Q: What chemical problem does this site on the DUF1643 domain-containing protein from Microbacteriaceae pose?

A: A binder must pair with an exposed strand while covering a neighbouring helix, where small alanines lie among charged side chains. All structures and binding outcomes here are computed predictions, not laboratory measurements.

Q: The target is: MIEYPKGHEPDFWSPTLEVQSHRFALGNTARASAGDPPLIAICMNPSYAMSSEADKTVNRLIQASIDNGHPGWVMLNLYPERATNSAHLTAYDAELSAANCAAIERVLRQYRVSEVLGAWGQLRHRTLRRAKKDVLDLLERLGVGLFTFDGLTASSDPRHPMPRGKPLLMTGDQRFLNWTDHRLTEVVP

The starting minibinder is: MKRRFVTITLIFNKKKKKVIIRLDTDKGSGEEEIDADDFSEELLEKLIEEAKKEGYFAIVEVRRKRD

A model of the two together, with the target as the first chain:
Amino acid sequence: MIEYPKGHEPDFWSPTLEVQSHRFALGNTARASAGDPPLIAICMNPSYAMSSEADKTVNRLIQASIDNGHPGWVMLNLYPERATNSAHLTAYDAELSAANCAAIERVLRQYRVSEVLGAWGQLRHRTLRRAKKDVLDLLERLGVGLFTFDGLTASSDPRHPMPRGKPLLMTGDQRFLNWTDHRLTEVVP
Amino acid sequence: MKRRFVTITLIFNKKKKKVIIRLDTDKGSGEEEIDADDFSEELLEKLIEEAKKEGYFAIVEVRRKRD
Repeated sequence: MIEYPKGHEPDFWSPTLEVQSHRFALGNTARASAGDPPLIAICMNPSYAMSSEADKTVNRLIQASIDNGHPGWVMLNLYPERATNSAHLTAYDAELSAANCAAIERVLRQYRVSEVLGAWGQLRHRTLRRAKKDVLDLLERLGVGLFTFDGLTASSDPRHPMPRGKPLLMTGDQRFLNWTDHRLTEVVP
Repeated sequence: MKRRFVTITLIFNKKKKKVIIRLDTDKGSGEEEIDADDFSEELLEKLIEEAKKEGYFAIVEVRRKRD
């Protein structure tokens, strides 16, 4: 059993908890506002973290929110289908991806977010690679920056917070990314 | 045809035993407060179906007011 850090438990989610097949958002936003937004992170797809039980990934993001001085956190996803193992994702559903992008846009607009943490790691399932394009095209259209703390994987993806149980650094200088020609690259000073 | 969305936001206030149901569309927004005892999944499903009949895909958000 993995618990949320006290005081950082979710108070925001989409859709309702009765929906088990997918999740658009999970977060703690009680202290956040457009003037002081939560840390927004985009992960691969939802796992089993729920309002009452955490997982290792969400707790790493919460710690990053705390360490970087954010008033809260929101975990979003490239694709909203719930699966512990991405190999079990079903075929890409464009309507589901459009709903996910609408949910993301709603969060970003509500808090007037200018930048989000990319945290999805290597994408082994084609559904995730297609959904990545939808989400990154959205961020570009909204003018929202995408950053990482640890640079890019060999597949040009931002690193996952807990690759094989080894936590990555999630503090320090933000490394912003460009989305051009369907490829992520680091912004060169 | 461009997909249209409505956001249905459920704001639960456990202390007051109330729920605010807020709808946001491209044409406007509105909200209504009800007793928590009057809220049900069946009510939510009805709201989603009514939105679908009007050409909207419903995005449901839940917020819990603490304390």

Round 1 makes the binder replacements Glu41Asp and Ile59Ser. Glu41, in the binder's helix, lies against the like-charged target Glu18. Ile59, in its fourth strand, covers target Ala99 and Ala103. What is the expected effect on binding?

A: It is expected to fall sharply, and no reliable bound arrangement emerges. Serine probably leaves the alanines uncovered, though Asp41 may share the blame. The starting design stays.

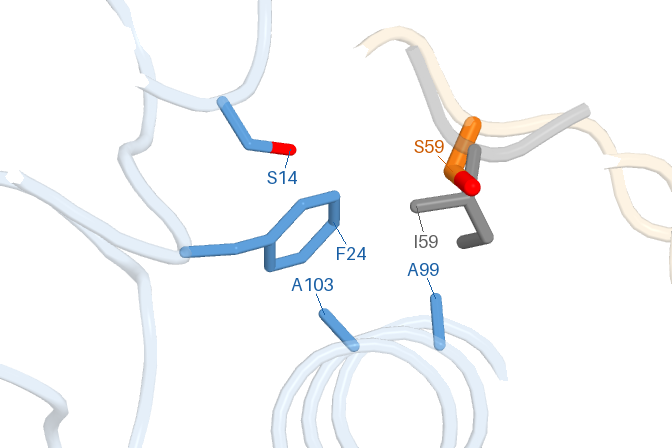
Ile59Ser overlaid on the earlier pose near target Phe24, Ala99 and Ala103, with the old side chain gray, the new one orange and target residues blue. The close-ups each come from a single predicted structure, whose polar contacts are dashed; the discussion ignores those that don't recur across predictions.

Q: Round 2 tries Thr7Ile and Arg64Leu. Thr7, in the first strand, touches target Arg106. Arg64, in the fourth, pairs its backbone with target Asp11 and rests on Asp11 and Trp13. Is this affinity-enhancing, affinity-reducing or neutral?

A: Affinity-enhancing, by prediction, so both replacements carry forward. Ile7 and Leu64 keep the same partners, while binder Asp24 loses its packing against Arg106. Greasier side chains may suit the tryptophan ring and the arginine's hydrocarbon stem, but neither earns the credit alone.

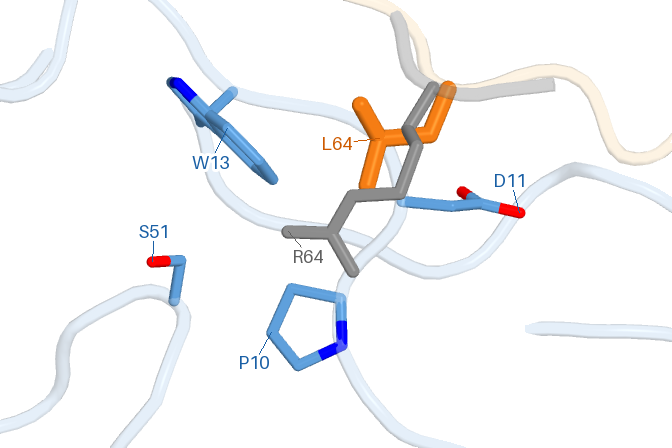
Arg64Leu beside target Asp11 and Trp13.

Q: Round 3 tries Glu41Ala and Val60Tyr. Glu41 is near target Glu18, and Val60, in the fourth strand, hydrogen-bonds through its backbone to target Ser14. True or false: this binds less well than the best design so far?

A: True, and by a wide predicted margin, so it is dropped. The variant finds no dependable position on the target. A large ring at 60 may crowd the strand pairing, although Ala41 could contribute.

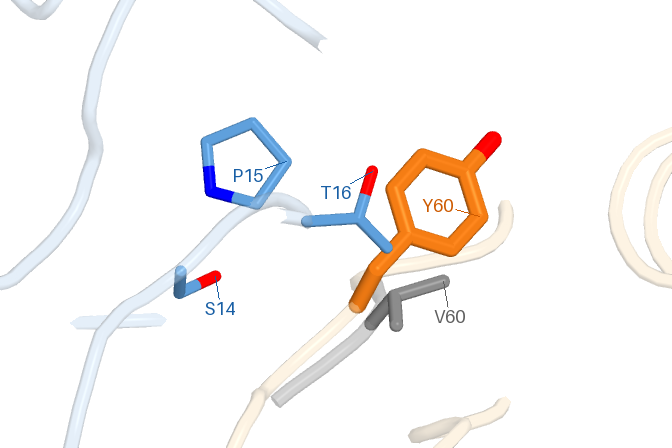
Val60Tyr near target Ser14, Pro15 and Thr16.

Q: Round 4 brings Ile7Phe and Glu61Phe. Ile7 touches target Arg106. Glu61, in the fourth strand, forms a salt bridge with that arginine and touches target Phe12. What happens to complex formation?

A: It is predicted to be favoured, and this becomes the best design so far. Phe7 reaches target Ala102 as well as Arg106, and Phe61 lies among target Phe12, Ser14, Ala103, Arg106 and Val107. Binder Asp24 settles against Arg106 again, while Thr9 loses its hydrogen bond to it and Ile59 leaves Ala102 and Ala103. Filling the largely nonpolar space between strand and helix plausibly outweighs the lost salt bridge, though the gain belongs to the pair.

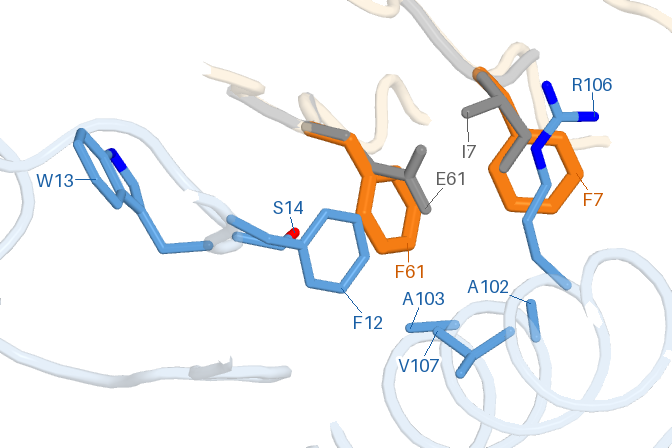
Glu61Phe and Ile7Phe among target Phe12, Ala102, Ala103, Arg106 and Val107.

Q: Round 5 tries Glu41Gln and Arg63Lys. Glu41 lies against target Glu18, and Arg63, in the fourth strand, against target Phe12. Does this damage binding?

A: It doesn't; predicted binding is stable, and the design stays as it was. Gln41 touches Glu18 without the charge repulsion, and Lys63 trades Phe12 for hydrogen bonds to target Thr29. Binder Phe57 slips off target Glu95. The repulsion apparently costs little.

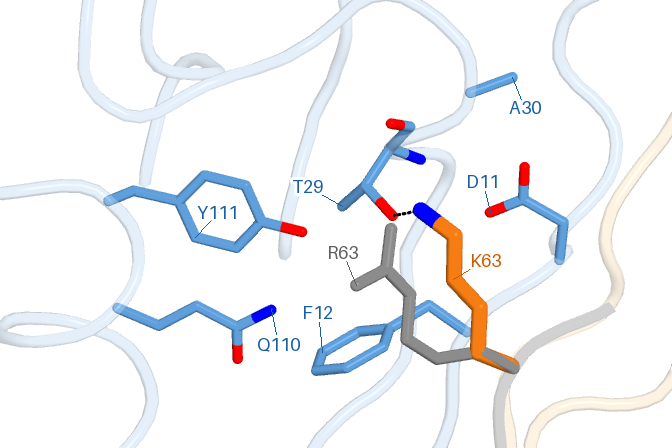
Arg63Lys near target Phe12 and Thr29.

Q: Round 6 pairs Phe7Tyr with Arg63Lys. Phe7 covers target Ala102 and Arg106, and Arg63 touches target Phe12. Does this outperform the best design so far?

A: No, they are predicted to perform alike, and neither replacement is kept. Tyr7 retains both contacts and adds a hydrogen bond to the Ala102 backbone, while Lys63 only grazes the target. The new bond may merely replace one with water.

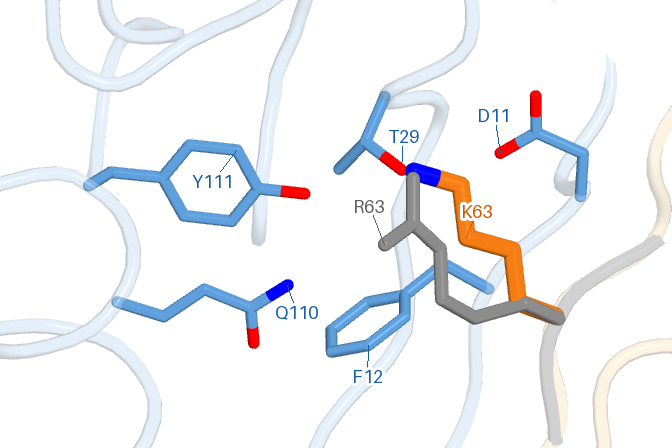
Arg63Lys near target Asp11, Phe12, Thr29 and Tyr111.

Q: Round 7 combines Ser29Thr with Arg63Lys. Binder Ser29, in the third strand, has no lasting target contact, and Arg63 rests on target Phe12. What effect is expected?

A: Essentially none, so nothing is adopted. Binder Thr29 stays clear of the target. Lys63 touches Phe12, forms a salt bridge with target Asp11 and hydrogen-bonds to the target's own Thr29. Such polar links may gain little when water competes for them.

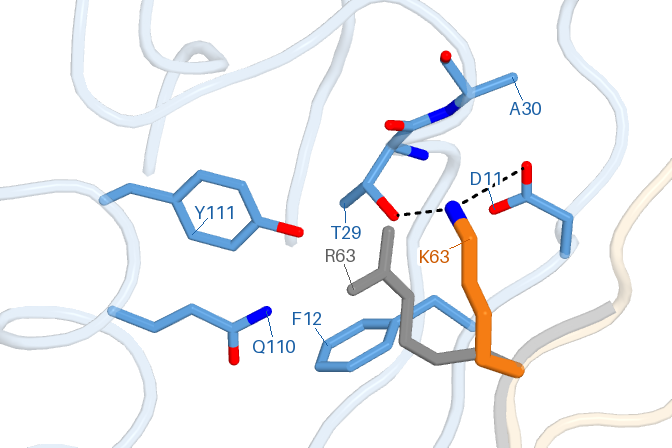
Arg63Lys with target Asp11, Phe12 and Thr29.

Q: Round 8 tries Phe5Asn with Arg63Lys. Phe5, in the first strand, covers target Ala98, Ala99 and Ala102, and Arg63 touches target Phe12. How would you classify it?

A: Neutral in predicted affinity, and it is set aside. Asn5 just brushes Ala102, binder Arg3 moves onto Ala98 and Ala99, and Lys63 again engages Asp11, Phe12 and Thr29. The ring at 5 seems less important than its contacts suggest.

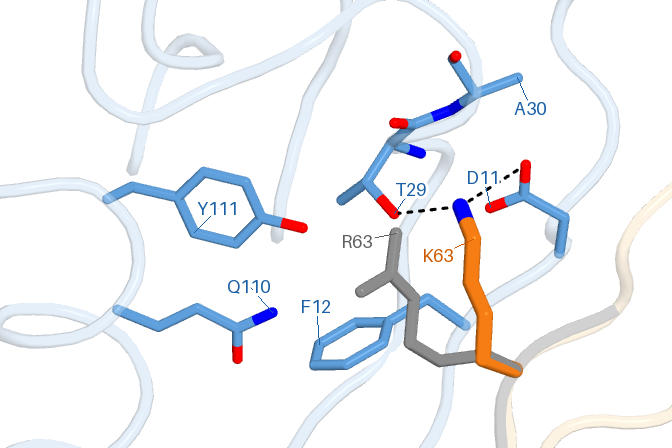
Arg63Lys beside target Asp11, Phe12, Thr29 and Ala30.

Q: Round 9 makes Phe61Ile and Val62Asp. Phe61 sits between the target's strand and helix. Val62 pairs its backbone with target Trp13 and touches Trp13 and Thr16. True or false: binding weakens?

A: True, it is predicted to weaken greatly, and the variant is discarded. No trustworthy complex is modelled. Isoleucine may underfill the ring's space, and aspartate, a poor strand former, puts charge beside a tryptophan. Either could be responsible.

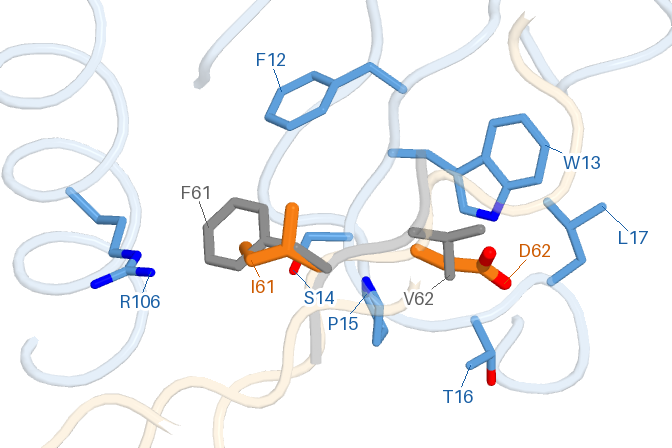
Phe61Ile and Val62Asp overlaid on the earlier pose near target Phe12, Trp13, Thr16 and Arg106.

Q: Round 10 tries Phe5Ser and Phe61Trp. Phe5 covers the target's helical alanines, and Phe61 nestles among target Phe12, Ser14, Ala103, Arg106 and Val107. What is the outlook for the complex?

A: Its formation is predicted to be disfavoured, so both phenylalanines stay. Ser5 hardly reaches the helix. Trp61 keeps the old partners and adds target Ala25, while binder Asp24 loses its packing against Arg106. Since asparagine is tolerated at 5, an oversized ring at 61 is the likelier cause.

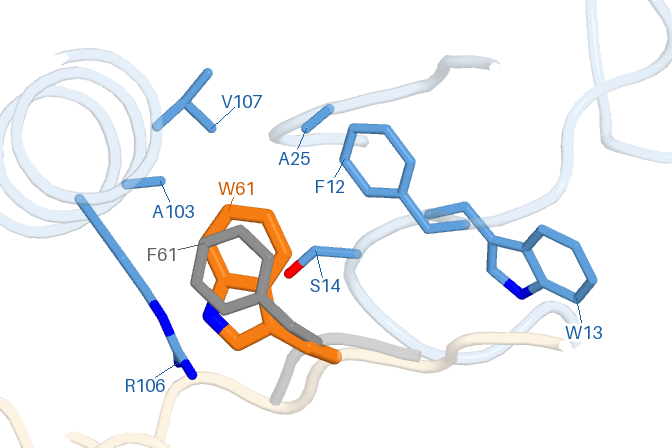
Phe61Trp among target Phe12, Ala25, Ala103, Arg106 and Val107.

Q: Round 11 brings Asp24Gln and Arg63Gln. Asp24, in the second strand, forms a salt bridge with target Arg106, and Arg63 touches target Phe12. Does binding suffer?

A: It doesn't; it holds steady in the prediction, and the design is unchanged. Gln24 scarcely meets Arg106, which gains a hydrogen bond from binder Thr9. Gln63 keeps Phe12 and hydrogen-bonds to target Thr29 and the Asp11 backbone. Neither original charge appears essential.

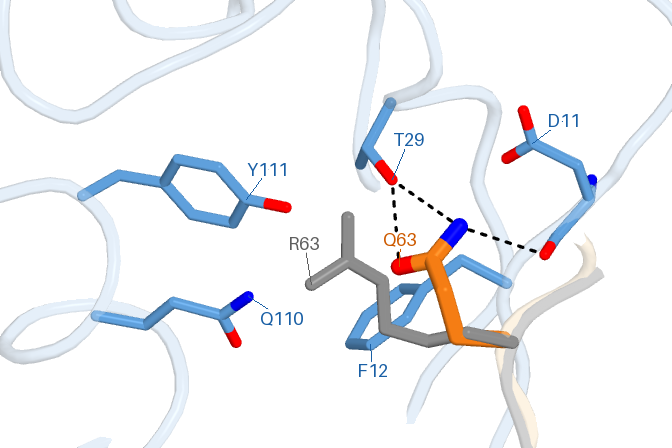
Arg63Gln near target Asp11, Phe12 and Thr29.

Q: Round 12 tries Met1Asn and Arg3Asp in the binder's opening loop, where neither residue now touches the target consistently. Does it beat the best design so far?

A: No, the predictions are about level, and it is not kept. Asn1 stays away and Asp3 skims target Ala98. This loop is probably too peripheral for even a charge reversal to matter.

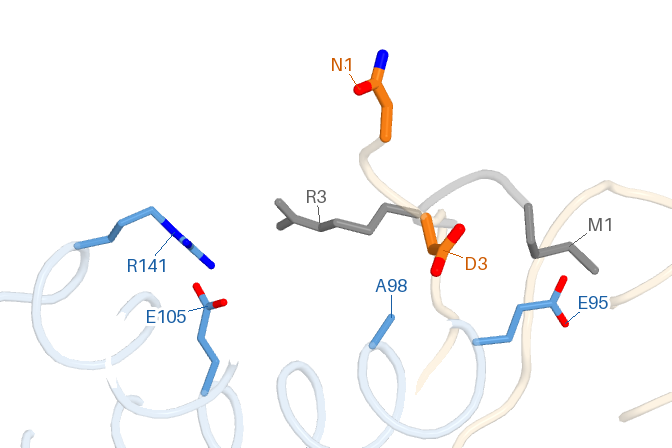
Arg3Asp and Met1Asn with target Glu95, Ala98, Glu105 and Arg141.

Q: Round 13 makes Phe7Tyr and Phe57Tyr. Phe7 covers target Ala102 and Arg106, and Phe57, in the fourth strand, lies on target Glu95 and Ala99. What is the expected effect?

A: No real change in binding is expected, so the phenylalanines remain. Both tyrosines preserve those contacts, and Tyr7 again hydrogen-bonds to the Ala102 backbone. The hydroxyls seem to fit without adding much.

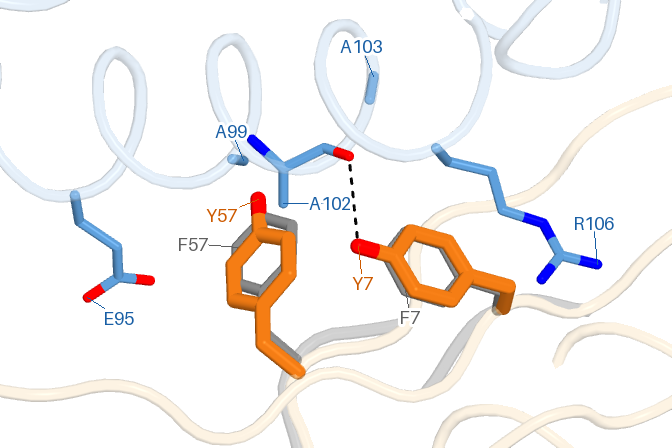
Phe7Tyr and Phe57Tyr along target Glu95, Ala99, Ala102 and Arg106.

Q: Round 14 tries Phe5Thr and Glu41Lys. Phe5 spans target Ala98, Ala99 and Ala102, and Glu41 neighbours target Glu18. Enhancing, reducing or neutral?

A: Neutral, as modelled, and neither carries forward. Thr5 only brushes Ala102, and Lys41 makes little contact with Glu18 despite its opposite charge. Both positions look forgiving, which points further toward Ser59 and Tyr60 in the earlier losses.

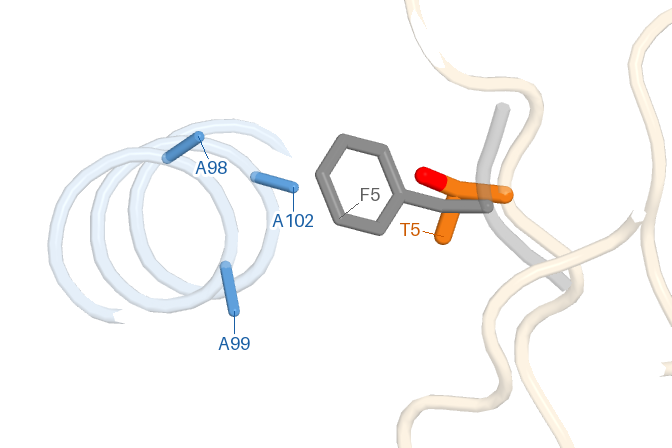
Phe5Thr over target Ala98, Ala99 and Ala102.

Q: Round 15 pairs Arg3Lys with Phe57Tyr. Arg3 has no persistent target partner, and Phe57 touches target Glu95 and Ala99. True or false: this binds less well?

A: False; it is predicted to bind about as well, and the design stands. Lys3 forms a salt bridge with Glu95, and Tyr57 keeps the ring's contacts. An ion pair from a loop probably gains little over solvation.

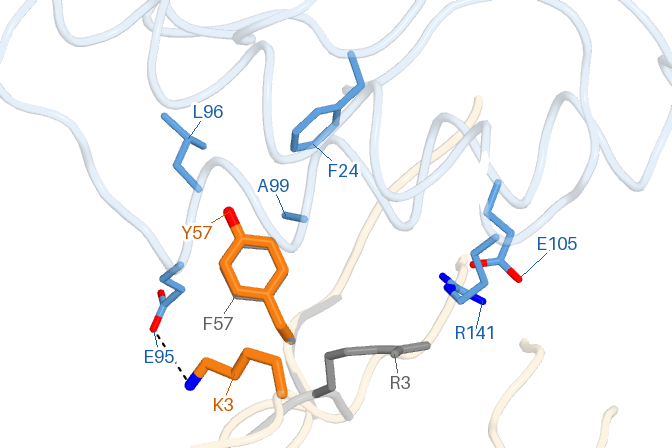
Phe57Tyr and Arg3Lys near target Glu95 and Ala99.

Q: Round 16 makes Phe7Leu and Val60Trp. Phe7 rests on target Ala102 and Arg106, and Val60's backbone bonds to target Ser14. How does complex formation fare?

A: It is predicted to be strongly disfavoured, and the variant is dropped. Trp60 keeps the backbone bond and adds target Pro15 and Thr16, but Leu7 loses Ala102 and binder Phe61 leaves target Val107. As with tyrosine, bulk at 60 may push the binder out of place, though the lost ring at 7 may also count.

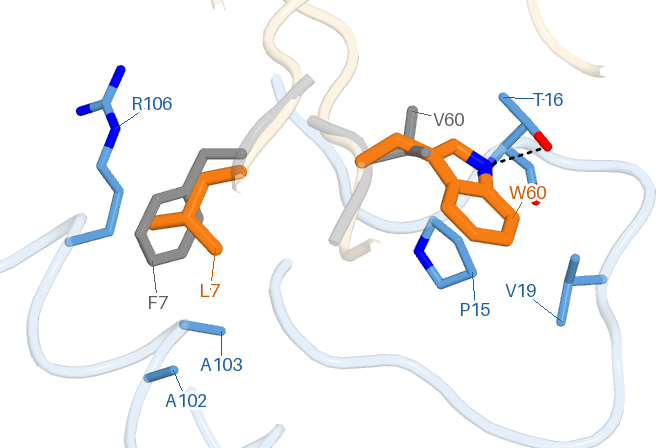
Val60Trp and Phe7Leu with target Pro15, Thr16, Ala102 and Arg106.

Q: Round 17 tries Asp24Asn and Ile59Gln. Asp24 is salt-bridged to target Arg106, and Ile59 now touches target Phe24 and Ala99. Is binding damaged?

A: It is; predicted binding suffers, so both are rejected. Asn24 hydrogen-bonds to Arg106, and Gln59 keeps the old neighbours while bonding to the Ala99 backbone. Because glutamine is tolerated at 24, the likelier cost is a polar group in the nonpolar spot at 59, consistent with serine there.

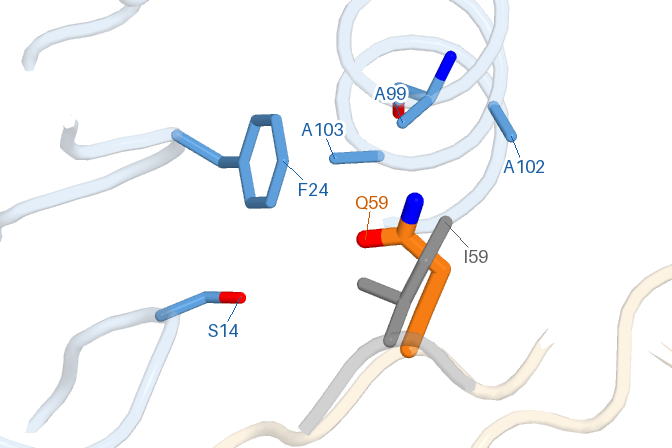
Ile59Gln near target Phe24, Ala99 and Ala103.

Q: Round 18 brings Met1Leu and Phe57Met. Met1 makes no regular target contact, and Phe57 lies on target Glu95 and Ala99. Does it outperform the best design so far?

A: No, their predicted binding is similar, and it is not adopted. Leu1 remains clear of the target. Met57 keeps only Glu95, while binder Ile59 picks up target Ala102. A ring seems optional at 57.

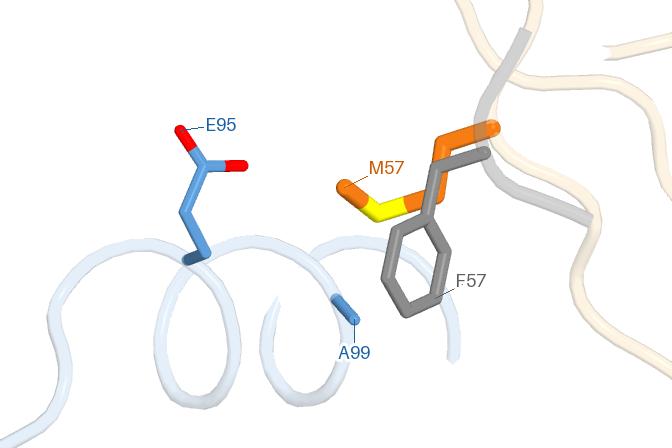
Phe57Met beside target Glu95 and Ala99.

Q: Which design is best overall?

A: The one from round 4, which differs from the start by Thr7Phe, Glu61Phe and Arg64Leu. It is predicted to bind far better than the start, with a confidently modelled interface.

Its sequence is: MKRRFVFITLIFNKKKKKVIIRLDTDKGSGEEEIDADDFSEELLEKLIEEAKKEGYFAIVFVRLKRD

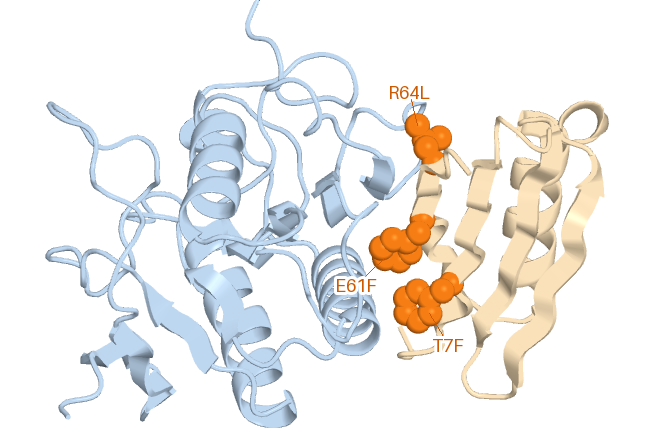
The whole final complex, with the target pale blue, the binder pale orange and side chains that differ from the start as orange spheres.

Q: What does this target want from a binder?

A: The predictions favour a strand whose backbone bonds to target Asp11, Trp13 and Ser14 through binder positions 64, 62 and 60, with nonpolar side chains along it. They favour isoleucine at 59, a compact valine at 60, phenylalanine at 61 between the target's strand and helix, and valine at 62 and leucine at 64 against Trp13. Phenylalanine or tyrosine at 7 covers target Ala102 and Arg106.

Binder positions 1, 3, 5, 24, 41, 57 and 63 tolerate several side chains, and extra salt bridges or hydrogen bonds there bring no clear predicted gain. Replacements come in pairs, so blame is inferred, but the predictions argue against polar residues at 59, large rings at 60, isoleucine or tryptophan at 61, and aspartate at 62.